Side chains for a minibinder against a HotDog ACOT-type protein

The binder covers a stretch of β-strand and the neighboring helices on its target, a HotDog ACOT-type domain-containing protein from Chloroflexota. Every structure and binding outcome here is computed, with no measured affinities behind them.

Target sequence: MNPFDRIFNRYRNFPDVDVSQGRSIAYSRSTTRRMMELIDANGHGNVHGGVIMRMVDEAAAIVAIKHSQSPTVVTARVERFDFLAPAFIGDVVSVNCTMHYVGRSSMEVGVEVTAEDLINREIRKIASSYVIYVALDENRKPRPVPPLLAENEEEAKIIEYARQRRLRRQKIDEEFKQLQETNDAQ

Starting minibinder, 69 residues: RVYRAYLPFRGIDYSLEIRPDRDRVRVHLSDGRRLDVRARFRGNIAYFKVDRSNFAADLDGDRVNFYVS

Co-folded model of the target and the binder:
């Protein structure tokens, strides 16, 4: 199968989804784990940040695809916050992804990355991120997704905190628009 | 001070070198392109654009916190 056949087959299976039925945070929760090997690290034994970020990108997309049942999601935004804790050769890196917020066609996935030293039984937090996806239809236009259901008070707080983060993003978007207008006037 | 970061976004990997003293960002894209773009600063946040993507980089000590859309 050539690469074009794979691309076209990916975009052909868009099942109908009943968006009147919500999906819980647990429905799409996903954890990806991989042991860090010599090839993943620099000469000092620290795992390359690019390896971690690739794992994050792949793992977060699983949650968005599963929640939406859209074979096509596009990354609309990424917010990344590093804890400056390294991962080392021999650590098991876990990328824990949960849905935090769902709009009409948009989804915010929260990501926590940990590194586990299996011998010394130590777990370290090494990064966190929020990745915002938009589900697309076969014509590459935004497509409705099922709503997100909070099943307890802690999950309701997750959703409310995500709503507050969306307001902060509005301010960043306004700043960029103003700077873009200044660049165009030059 | 030079800040380095790596960020996958929309199928492209961005290797960024943010140079606040020169108001520039060097960008290596996974499609092979190498770019040098102007950055605008508001406080510690660098705003720059690569193709149609908007980057805001918050330079917090030794860390870079990204917002890209």
């Amino acid at each position: 199968m050539n690469p074009f056949d794979r691309i076209f087959n990916r975009y052909r299976n868009f099942p109908d989804v009943d968006v009147s039925q919500g999906r819980s945070i647990a429905y799409s929760r996903s954890t990806t784990r991989r042991m860090m090997e010599l090839i993943d690290a620099n000469g000092h034994g620290n795992v390359h940040g690019g390896v971690i970020m690739r794992m994050v990108d792949e793992a977060a997309a699983i949650v968005a695809i599963k929640h939406s049942q859209s074979p096509t999601v596009v990354t609309a935004r990424v917010e990344r916050f590093d804890f400056l804790a390294p991962a080392f050769i021999g650590d098991v890196v876990s990328v824990n992804c949960t849905m935090h917020y769902v709009g009409r066609s948009s989804m915010e996935v929260g990501v926590e990355v940990t590194a586990e030293d299996l011998i010394n039984r130590e777990i370290r937090k090494i990064a966190s991120s929020y990745v915002i996806y938009v589900a697309l239809d076969e014509n590459r236009k935004p497509r409705p997704v099922p709503p997100l259901l909070a099943e307890n008070e802690e999950e309701a707080k997750i959703i409310e905190y995500a709503r507050q983060r969306r307001l902060r993003r509005q301010k960043i978007d306004e700043e960029f628009k103003q700077l873009q207008e200044t660049n165009d006037a030059q | 001070r030079v800040y380095r970061a790596y960020l996958p976004f929309r199928g492209i990997d961005y290797s960024l070198e943010i140079r606040p003293d020169r108001d520039r960002v060097r960008v290596h894209l996974s499609d092979g392109r190498r770019l040098d773009v102007r950055a605008r600063f508001r406080g510690n946040i660098a705003y720059f654009k690569v193709d149609r993507s908007n980057f805001a980089a918050d330079l917090d000590g030794d860390r870079v916190n990204f917002y890209v859309s």

Each round makes its replacements in the best design so far and is judged against that design.

1. Binder Y6 rests against target G50 and M53 and makes a backbone hydrogen bond to R80. True or false: Y6->E would outperform the starting design? False, the two are predicted to tie. E6 keeps only the M53 contact, while binder Y67 picks up target R169, so the changes may offset each other. Y6 stays.

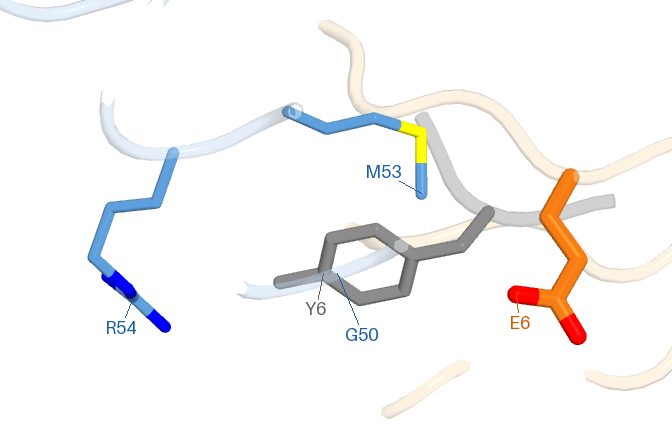
Y6->E beside target G50, M53 and R54, with the old side chain gray, the new one orange and target residues blue. Dashes in these pictures mark polar contacts in a single prediction; some don't hold up in repeat predictions, and the text doesn't count them.

2. Binder F9 lies along target strand residues T75, A76, R77 and V78. Is binding up, down or flat after F9->Q? Down, in the prediction. The variant cannot be placed reliably, but a flexible, polar amide is probably a poor substitute for a broad, nonpolar ring.

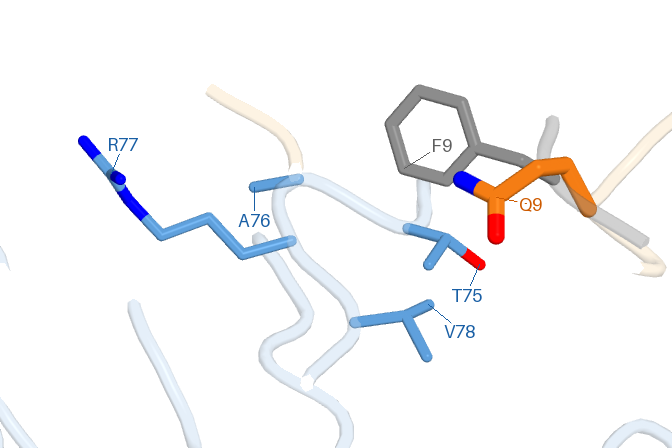
F9->Q laid onto the earlier design's pose, with target T75, A76, R77 and V78.

3. Binder N54 touches target F176, and binder S69 touches target R77. Does N54->S/S69->N raise, lower or preserve binding? It lowers predicted binding, and no dependable bound structure emerges. Shortening one side chain may cost contact and lengthening the other may crowd the strand, but their effects cannot be separated.

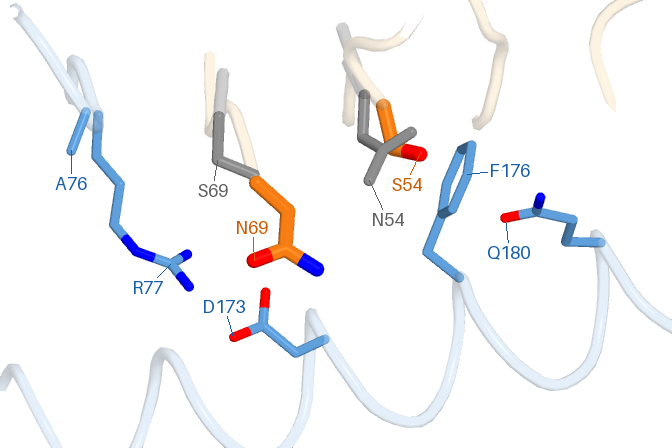
N54->S/S69->N laid onto the earlier design's pose, with target A76, R77, D173, F176 and Q180.

4. Binder F9 covers target T75 through V78, while binder R42 forms a salt bridge with target E175 and touches L179. True or false: F9->L/R42->S would beat the best design so far? False, it is predicted to do far worse. Its contacts are uncertain. Leucine offers less surface and serine cannot form the salt bridge, so either or both could be responsible.

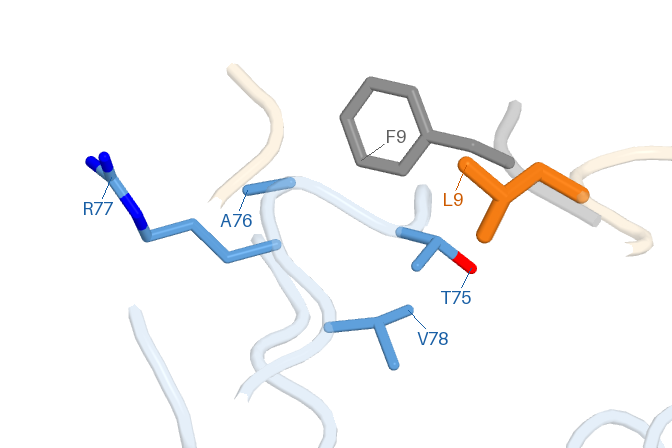
F9->L with target T75, A76, R77 and V78.

5. Binder F48 only grazes target F176. Up, down or flat after F48->M? Predicted binding is flat. M48 also just brushes F176, and binder V68 loses its packing against target V78. Position 48 seems peripheral enough to accept either nonpolar side chain. F48 stays.

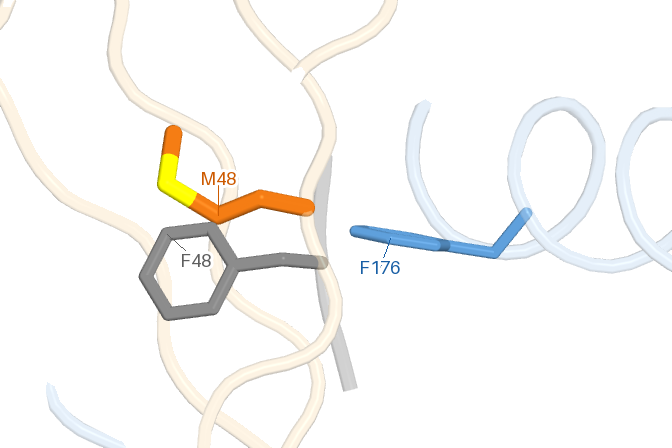
F48->M with target F176.

6. Does F9->H, which changes the binder ring lying over target T75 through V78, raise, lower or preserve binding? It lowers predicted binding sharply, leaving the binder's placement unclear. Histidine is smaller and more polar than phenylalanine, which suggests that aromatic character alone is insufficient.

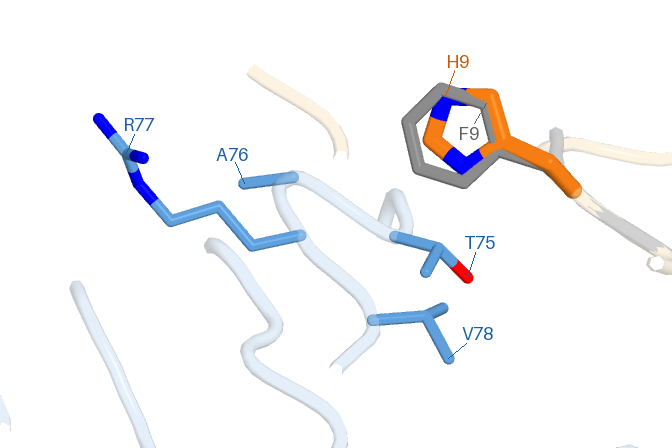
F9->H laid onto the earlier design's pose, with target T75, A76, R77 and V78.

7. True or false: F9->W, at the same binder position over target T75 through V78, would outperform the best design so far? False, it is expected to underperform. There is no trustworthy pose to inspect, though the double ring may be too bulky. The starting design still stands.

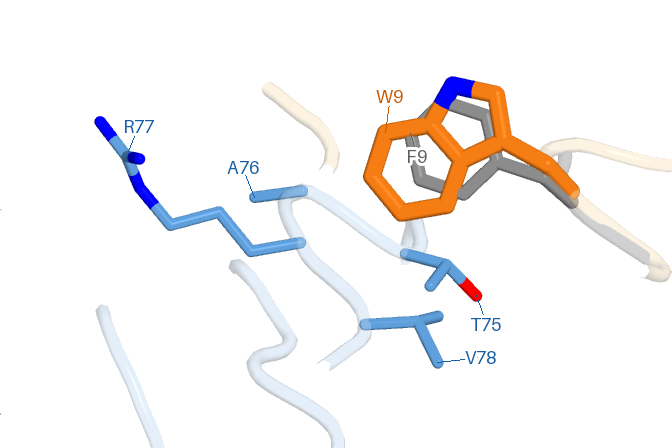
F9->W laid onto the earlier design's pose, with target T75, A76, R77 and V78.

8. Binder P8, in the first strand, touches target M53, and binder K49 touches target F176. Up, down or flat after P8->F/K49->A? Predicted binding is up, and both replacements carry forward. F8 lies against target R54 and D57, A49 makes no lasting contact, and binder Y6 loses target M53. Phenylalanine may cover more of the helix and suit a strand better than proline, but neither replacement is tested alone.

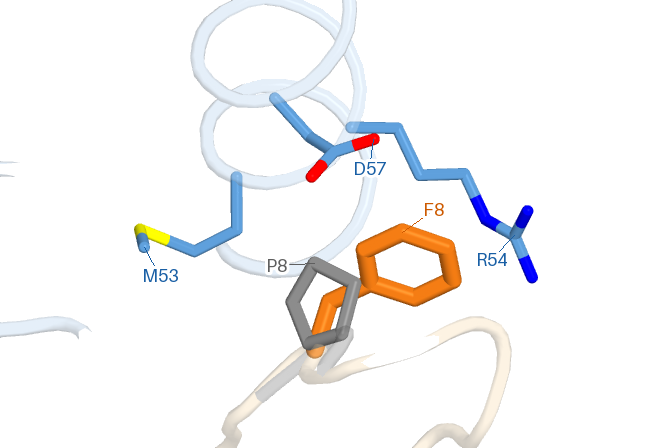
P8->F with target M53, R54 and D57.

9. Binder Y47 now sits against target helix residues I172, E175, F176 and L179. Does Y47->F raise, lower or preserve binding? It lowers computed binding, so Y47 stays. Only the hydroxyl is removed, hinting that a polar tip matters here. With no hydrogen bond to the target seen beforehand and no reliable pose afterward, the contacts do not explain the loss.

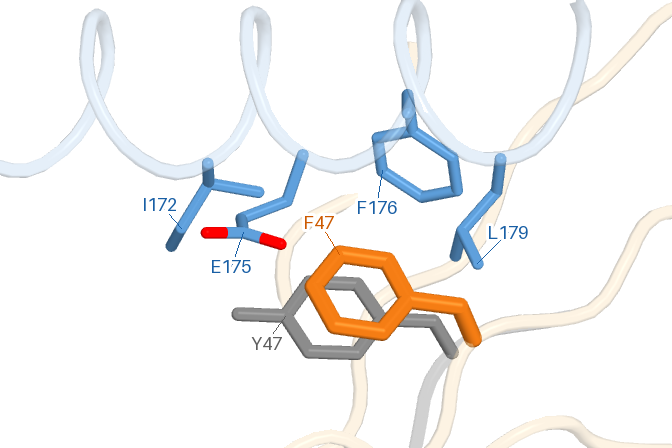
Y47->F with target I172, E175, F176 and L179.

10. Binder F9 still spans target T75 through V78. True or false: F9->Y would improve on the best design so far? False, it is predicted to fall far behind. Its bound arrangement is unresolved, but the added hydroxyl may lack room or a hydrogen-bond partner.

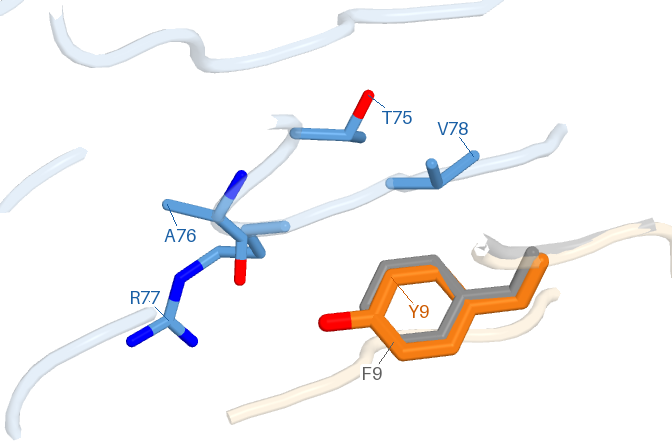
F9->Y laid onto the earlier design's pose, with target T75, A76, R77 and V78.

11. Binder V68, in the last strand, nestles against target V78, and their backbones share a hydrogen bond. Up, down or flat after V68->M? Flat, by prediction, so V68 stays. M68 keeps both interactions and reaches target M53. Elsewhere, binder R10 and F66 gain hydrogen bonds to the target backbone, binder N65 shifts from target F81 to D82, and binder F9 and Y47 lose target A76 and L179, respectively. Gains and losses plausibly cancel.

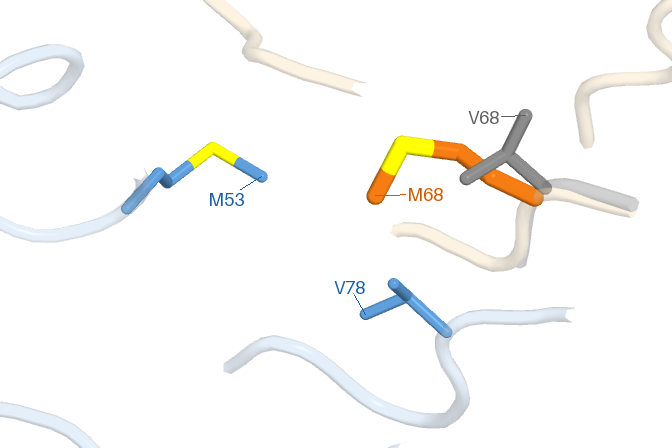
V68->M with target M53 and V78.

12. Binder A49 has no regular partner on the target, while binder V68 touches and hydrogen-bonds to target V78. Does A49->K/V68->I raise, lower or preserve binding? It raises predicted binding, and both are kept. The restored K49 merely skims target Q180, and I68 retains just the backbone bond to V78. These contacts do not account for the gain. Isoleucine might steady the binder's strand, but lysine could also contribute.

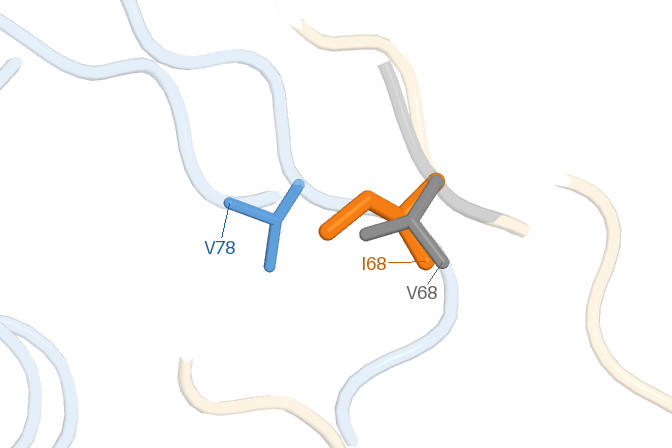
V68->I with target V78.

13. Binder F8 now covers target M53, R54 and D57, and binder F66 pairs its backbone with target R80. True or false: F8->Q/F66->E would outperform the best design so far? False, it is predicted to be far worse, with no convincing pose. Losing F8 may strip packing from the helix, and a charge at position 66 may unsettle the pairing strand. The blame cannot be divided, and both phenylalanines stay.

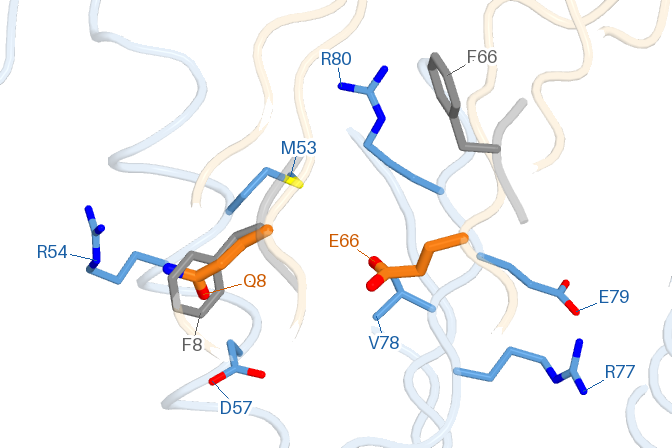
F8->Q/F66->E laid onto the earlier design's pose, with target M53, R54, D57 and R77 through R80.

14. Binder Y6 now touches target G49 and keeps its backbone bond to R80. Up, down or flat after Y6->E? Up, in the prediction, and E6 is kept. It preserves both contacts and adds a hydrogen bond to the backbone of G49, at the start of a helix, where a negative charge is often favorable. The same replacement ties in round 1, so binder F8 and I68 may have changed how this position meets the target.

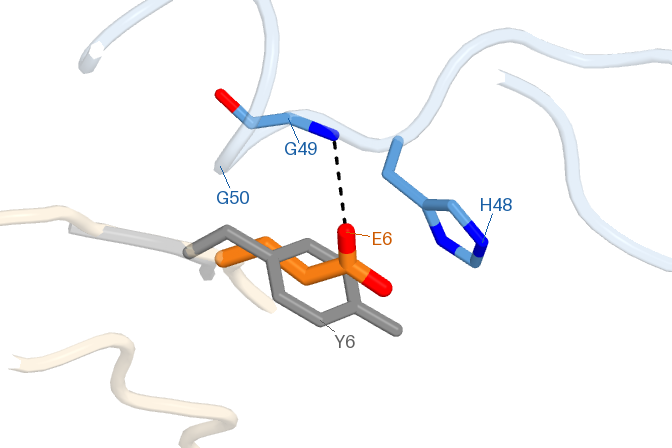
Y6->E with target H48, G49 and G50.

15. Binder D58, in the seventh strand, makes no consistent contact with the target. Does D58->E raise, lower or preserve binding? It raises modelled binding and is kept. E58 forms a salt bridge with target R168, and binder Y67 gains contact with target F81. The extra methylene probably brings the same charge within reach of the arginine.

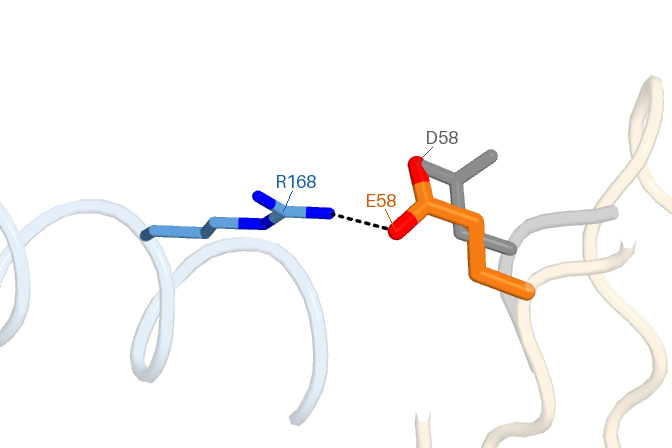
D58->E with target R168.

The best design overall comes from round 15. It carries Y6->E/P8->F/D58->E/V68->I and is predicted to bind far better than the start, with a confidently modelled interface.

Final sequence: RVYRAELFFRGIDYSLEIRPDRDRVRVHLSDGRRLDVRARFRGNIAYFKVDRSNFAAELDGDRVNFYIS

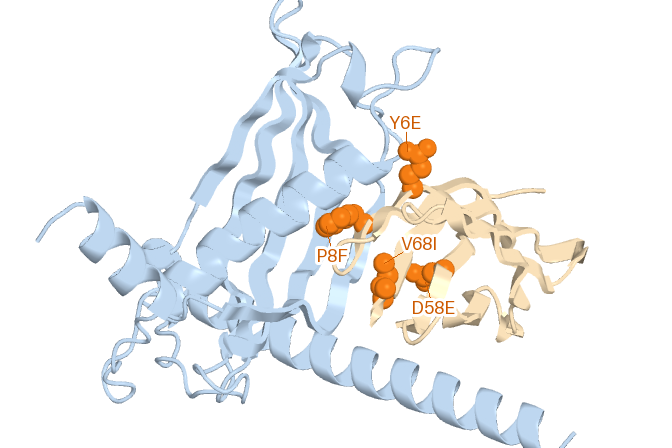
The whole final complex, with the target pale blue, the binder pale orange and side chains that differ from the start as orange spheres.

The predictions favor a binder that pairs with the target's strand and packs rings around it. Binder F66 and I68 make backbone bonds to target R80 and V78, and position 68 accommodates valine, methionine or isoleucine. Over target T75 through V78, binder position 9 does best with phenylalanine. On the helices, the favored design sets binder F8 against target M53, R54 and D57, and binder Y47 against target E175, F176 and L179.

Around these contacts, the predictions favor glutamate at binder position 58, reaching target R168, and at position 6, meeting target G49 once F8 and I68 are present. Binder D13 and R42 add modelled salt bridges to target R54 and E175, though neither is tested alone. The predictions argue against a more polar or bulkier residue at binder position 9 and against removing the Y47 hydroxyl. They also disfavor F9->L/R42->S, N54->S/S69->N and F8->Q/F66->E, each judged only as a pair.